Student: The target is the ASC-1 homology (ASCH) domain-containing protein from Bittarella massiliensis.

Target sequence: MRRQLDINPKAFGNILNGSKEFELRLYDRETWDLQLGDEIVFTDFADRSRRLVVRVEGLLRYPTFRALFSDLDYGRCGPADSLEKKMAGIYQYYTPAQEDAAGVVAIKMRLLERL

Starting minibinder: EEYAVTIEGEYLVKNKKTGKEKRRKTIIEQLLGPGDEVLVPPRKEDDIEIVEFSFTVRESLGKKLLENLNDPARRKRIKLLIEFNAFFKIEEEE

Tutor: All structures and binding effects here are a prediction model's best guesses, not measurements.

Student: What do the binder mutations T26D and L39W do?

Tutor: They are predicted to diminish binding. Leu39 rests against target Phe22 and Leu60, whereas tryptophan, perhaps too bulky, leaves Phe22 and only grazes Leu60. Asp26 still meets target Tyr62 but puts negative charge near target Asp71. The binder also loses Tyr11's hydrogen bond to target Asp71 and Glu37's salt bridge to target Arg76.

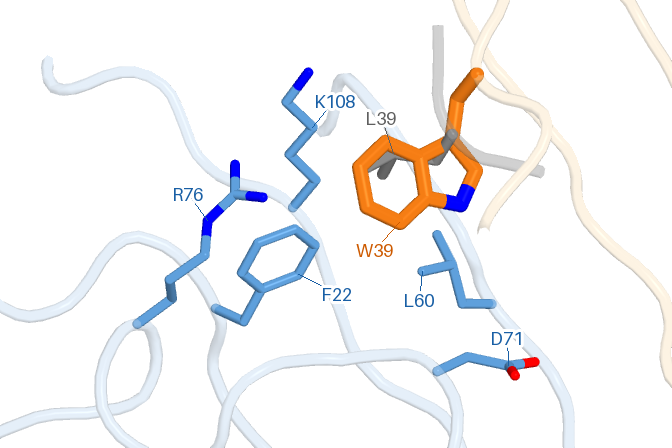
L39W near target Phe22 and Leu60, with the old side chain gray, the new one orange and target residues blue. Dashes in these pictures mark polar contacts in a single prediction; the text follows the consensus of the predictions, so the two can differ.

Student: What about E29T with L39F?

Tutor: This variant underperforms in silico. Thr29 preserves the strand's backbone bond to target Leu59, and Phe39 adds target Leu72 to its hydrophobic partners. However, binder Tyr11 and Arg24 lose hydrogen bonds to target Asp71 and Ser70, which may outweigh that gain.

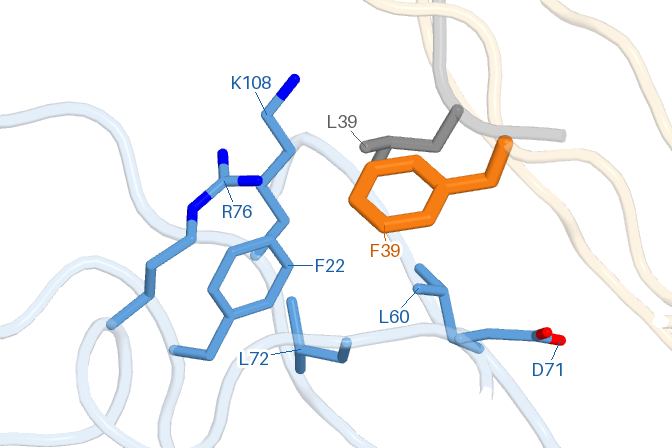
L39F beside target Phe22, Leu60 and Leu72.

Student: And E2R, Y11K and P42K together?

Tutor: They are predicted to boost binding. Glu2 pairs with target Arg55 but lies near target Glu57; Arg2 pairs with Glu57 instead, though near target Arg110. Lys11 turns tyrosine's hydrogen bond to target Asp71 into a salt bridge and reaches target Ala67 and Ser70. Lys42 adds a backbone hydrogen bond to Asp71. Complementing these acidic residues plausibly helps, though no mutation can be singled out. This becomes the parent sequence.

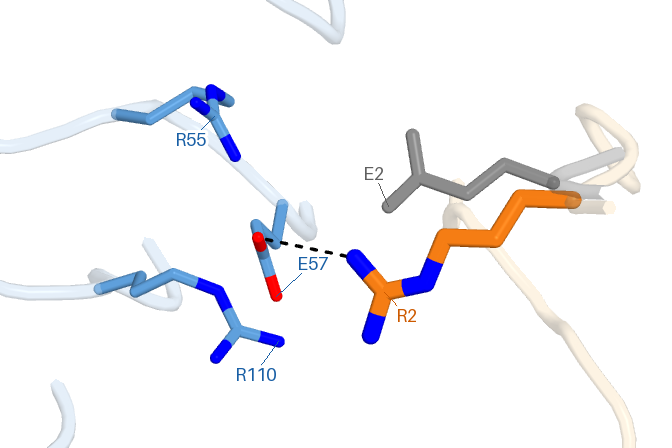
E2R among target Arg55, Glu57 and Arg110.

Student: How does A4V with L31A fare?

Tutor: It is predicted to bind far worse. Val4 gains contact with target Leu36, but Ala31 gives up leucine's contact with that residue, retaining only the backbone bond to target Glu57. The strand probably needs side-chain packing as well as backbone pairing.

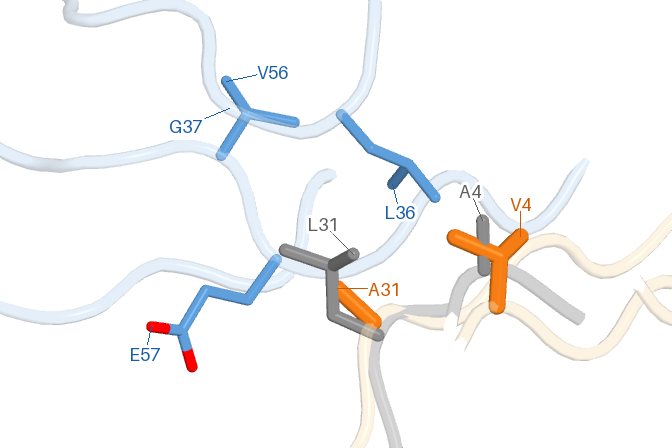
L31A and A4V near target Leu36 and Glu57.

Student: What happens with R24I and I48F?

Tutor: The variant outperforms in silico and becomes the parent sequence. Ile24, on the interface strand, lies against target Pro63 as arginine does, and a nonpolar side chain may suit that ring better. Position 48 has no lasting target contact either way, so the contacts leave the cause open.

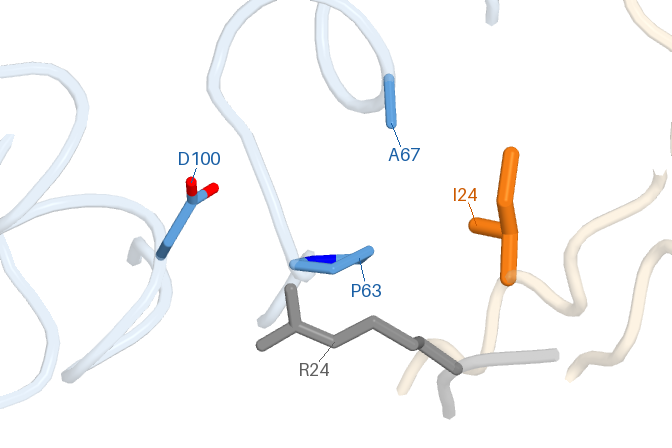
R24I near target Pro63 and Ala67.

Student: Then Q30S with E37M?

Tutor: These are expected to hurt greatly, and the model cannot place the binder reliably. In the parent sequence, Gln30 only brushes the target, while Glu37 pairs with target Arg76. Methionine cannot form that salt bridge, a possible cause.

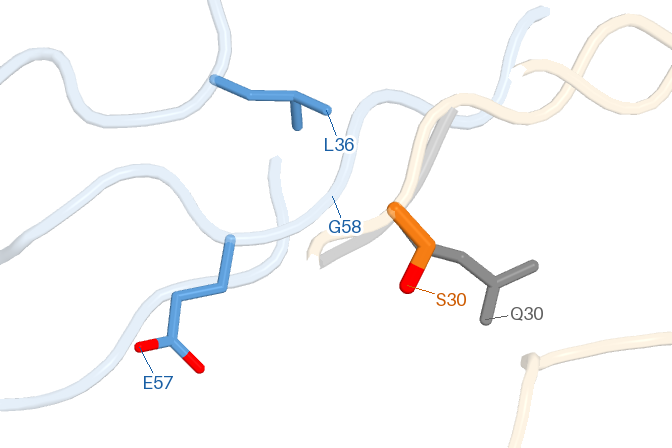
Q30S near target Leu36, Glu57 and Gly58.

Student: What about T26I and D46E?

Tutor: They are expected to help. Ile26 keeps threonine's contact with target Tyr62, offering the aromatic ring more hydrocarbon while still suiting a strand. In the loop, Asp46 skims the target and Glu46 makes no steady contact. Isoleucine is the likelier contributor, but both carry forward into the parent sequence.

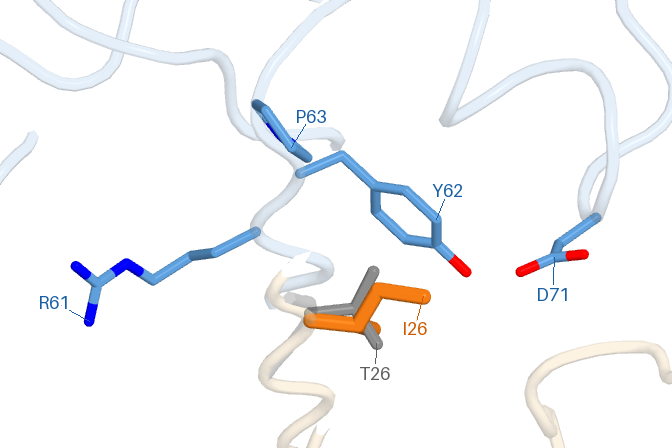
T26I beside target Tyr62 and Pro63.

Student: How about P41F with N70S?

Tutor: Predicted binding falls sharply. Pro41 hardly meets the target; Phe41 presses against target Asp71, and binder Lys42 loses its backbone bond there. Binder position 70 has no stable contact before or after. Proline's rigidity may hold the loop in shape.

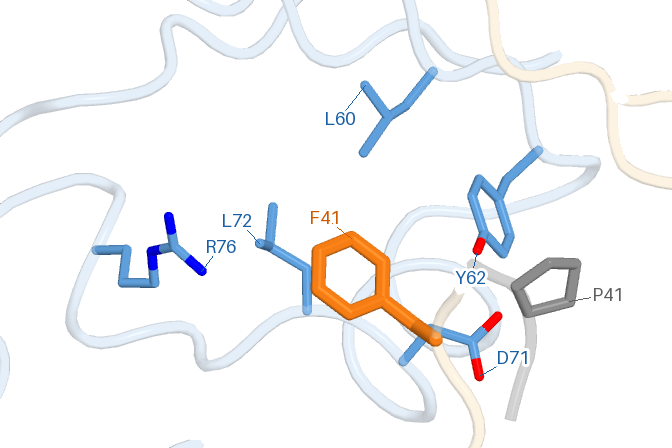
P41F near target Tyr62 and Asp71.

Student: And P41F with Q30E and V51L?

Tutor: This variant is predicted to bind much worse. Glu30 gains a salt bridge to target Lys108, while Phe41 and Leu51 make no lasting target contact. Binder Glu37 loses target Arg76 and binder Lys42 loses target Asp71, again suggesting a disturbed loop.

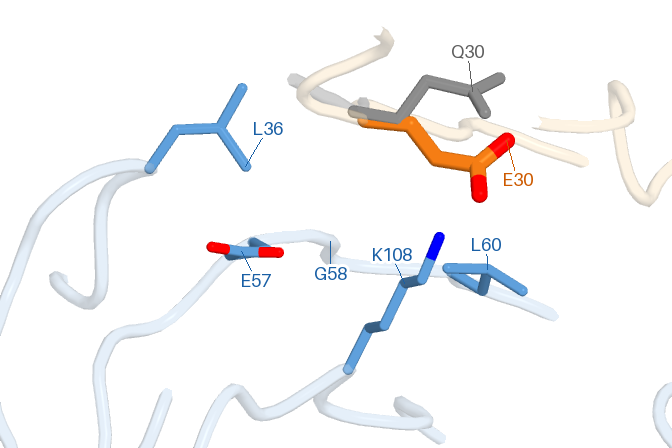
Q30E near target Glu57 and Lys108.

Student: What do K11H, I28W and L31N do?

Tutor: They underperform badly in silico, with no trustworthy binding arrangement. Mostly neutral histidine is a poor substitute in Lys11's salt bridge to target Asp71, tryptophan may crowd target Leu60, and polar asparagine replaces the leucine against target Leu36. Any of these could be responsible.

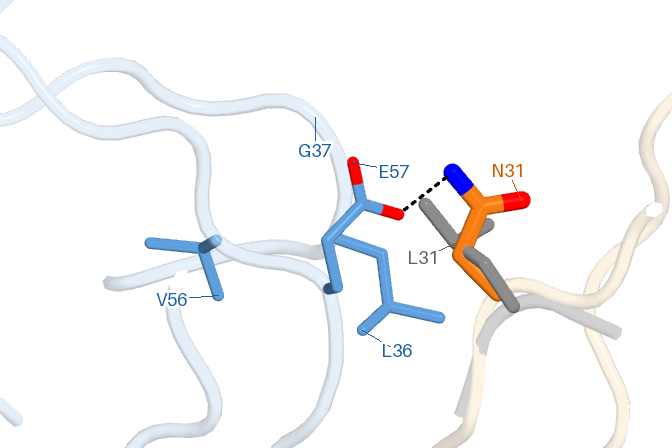
L31N near target Leu36 and Glu57.

Student: What about R2D, E37W and K42E?

Tutor: They are predicted to diminish binding greatly. Asp2 and Trp37 forfeit the salt bridges to target Glu57 and Arg76, and binder Leu39 slips off target Phe22. Glu42 has a backbone bond to target Asp71 but brings an acid toward an acid. Poorer charge matching is a likely explanation.

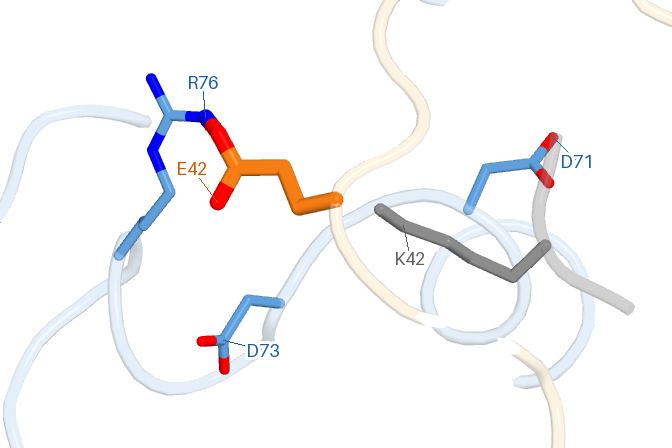
K42E near target Asp71 and Arg76, with the old binder laid onto the new pose.

Student: And I24Y, E37K and R75E?

Tutor: The combination is expected to hurt. Tyr24 keeps target Pro63 and adds target Ala67, but positive Lys37 cannot pair with target Arg76, and binder Leu39 loses target Phe22. Position 75, in a binder helix, has no steady contact. The loop's losses may outweigh the extra packing.

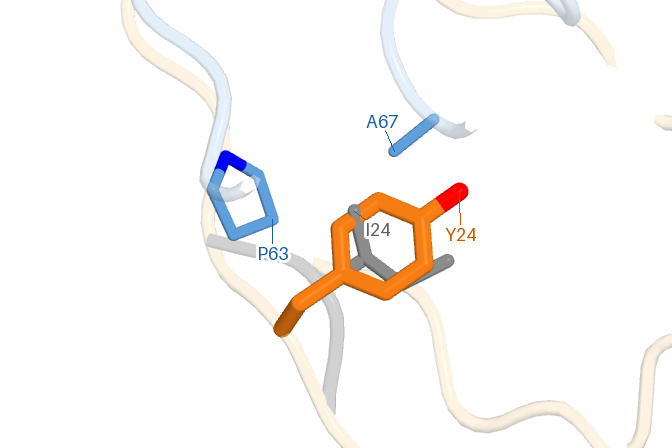
I24Y beside target Pro63 and Ala67.

Student: How does I26V with L39S do?

Tutor: It is predicted to bind far worse. Val26 still touches target Tyr62, but small, polar Ser39 abandons target Phe22 and Leu60, and binder Glu37's salt bridge disappears too. Leucine may anchor this loop on the hydrophobic patch.

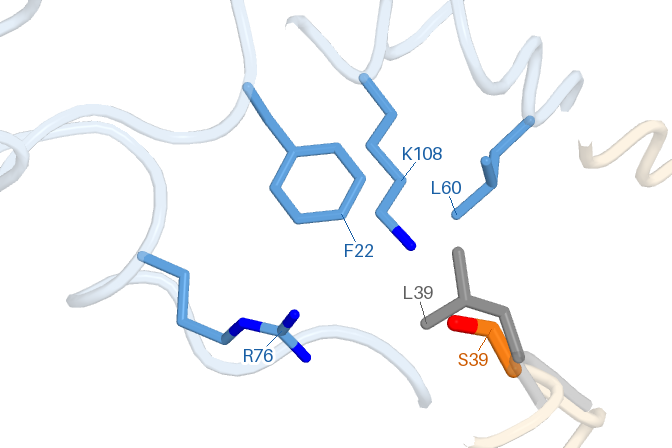
L39S near target Phe22 and Leu60.

Student: What about E37D with P41L?

Tutor: In silico, it underperforms by a wide margin. Asp37 keeps the salt bridge to target Arg76 and adds a backbone hydrogen bond with target Lys108, while Leu41 touches as lightly as proline. Yet binder Leu39 loses target Phe22. The shorter acid or the missing proline may shift the loop, so the right charge alone seems insufficient.

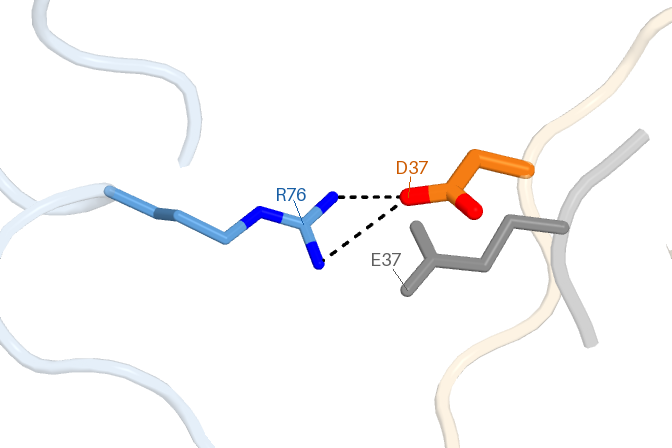
E37D beside target Arg76.

Student: And K25Y, I28M and K42S?

Tutor: Predicted binding is essentially unchanged, so the parent sequence stays. Tyr25 is as peripheral as lysine, and Met28 takes over isoleucine's contact with target Leu60. Ser42 loses some contact with target Asp71 but keeps the backbone bond, suggesting that lysine's charge is dispensable here.

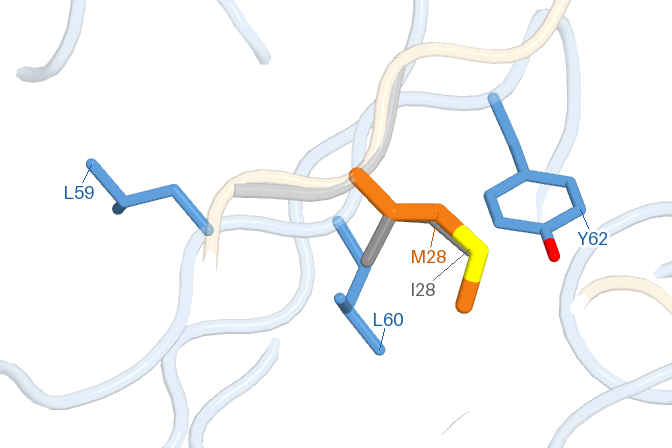
I28M near target Leu60 and Tyr62.

Student: What happens with Q30E and R58E?

Tutor: The variant comes out about level in silico and is not kept. Glu30 again pairs with target Lys108 while binder Glu37 loses target Arg76, perhaps an even trade. Binder position 58 makes no lasting contact. This suggests that the earlier Q30E variant's large drop owes more to P41F or V51L.

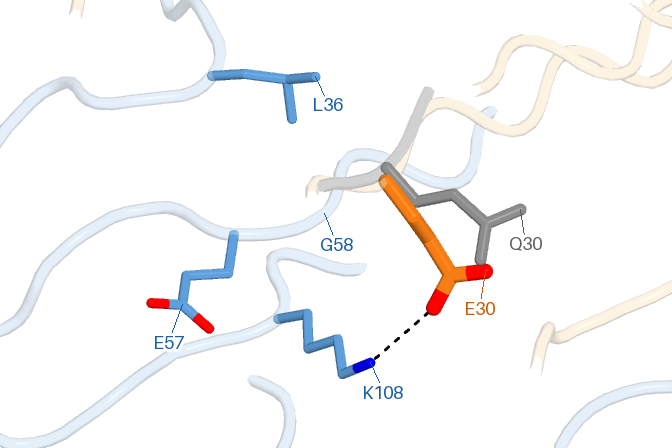
Q30E near target Gly58 and Lys108.

Student: And Q30N with P41H?

Tutor: They are expected to hurt severely, and the binder's placement is uncertain. Gln30 and Pro41 make only glancing contacts, which don't explain this. Every variant replacing Pro41 fares much worse in the predictions, pointing to loop shape, though it never changes alone.

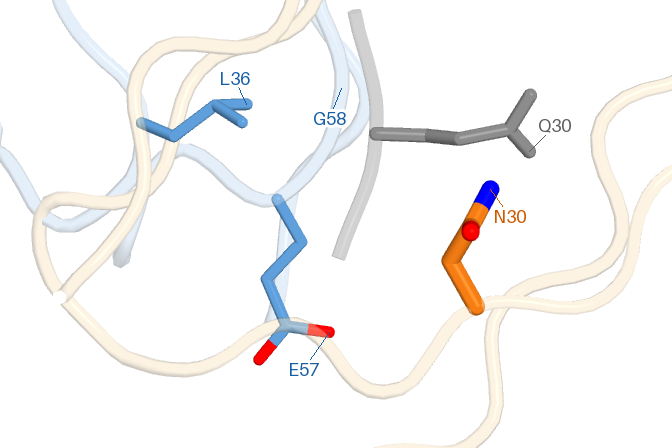
Q30N near target Leu36, Glu57 and Gly58, with the variant laid onto the earlier design's pose.

Student: Which design comes out best overall?

Tutor: The one carrying E2R, Y11K, R24I, T26I, P42K, D46E and I48F. It is predicted to bind far better than the start, with a confidently modelled interface.

Final sequence: ERYAVTIEGEKLVKNKKTGKEKRIKIIIEQLLGPGDEVLVPKRKEEDFEIVEFSFTVRESLGKKLLENLNDPARRKRIKLLIEFNAFFKIEEEE

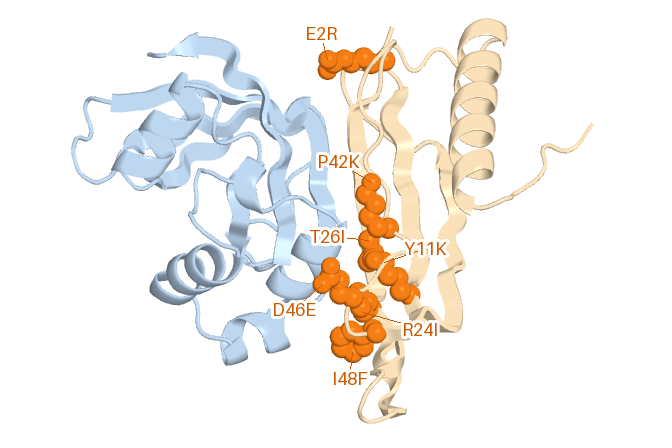
The final complex, with the target pale blue, the binder pale orange and side chains that differ from the start as orange spheres.

Student: What does this target want from a binder?

Tutor: The predictions favor a strand whose Ile27, Glu29 and Leu31 pair through the backbone with target Arg61, Leu59 and Glu57. Along it, they favor nonpolar side chains: Ile24 against target Pro63, Ile26 against target Tyr62, isoleucine or methionine at 28 against target Leu60, and Leu31 against target Leu36.

In the following loop, they favor Glu37 facing target Arg76, Leu39 covering target Phe22 and Leu60, proline at 41, and a backbone bond from position 42 to target Asp71. Elsewhere, positive Arg2 and Lys11 complement target Glu57 and Asp71.

They disfavor small or polar replacements for Leu31 and Leu39, aromatics at 39, replacing Pro41 or Glu37, and new acids near target Asp71. Since these mutations all come in combinations, each preference is an inference.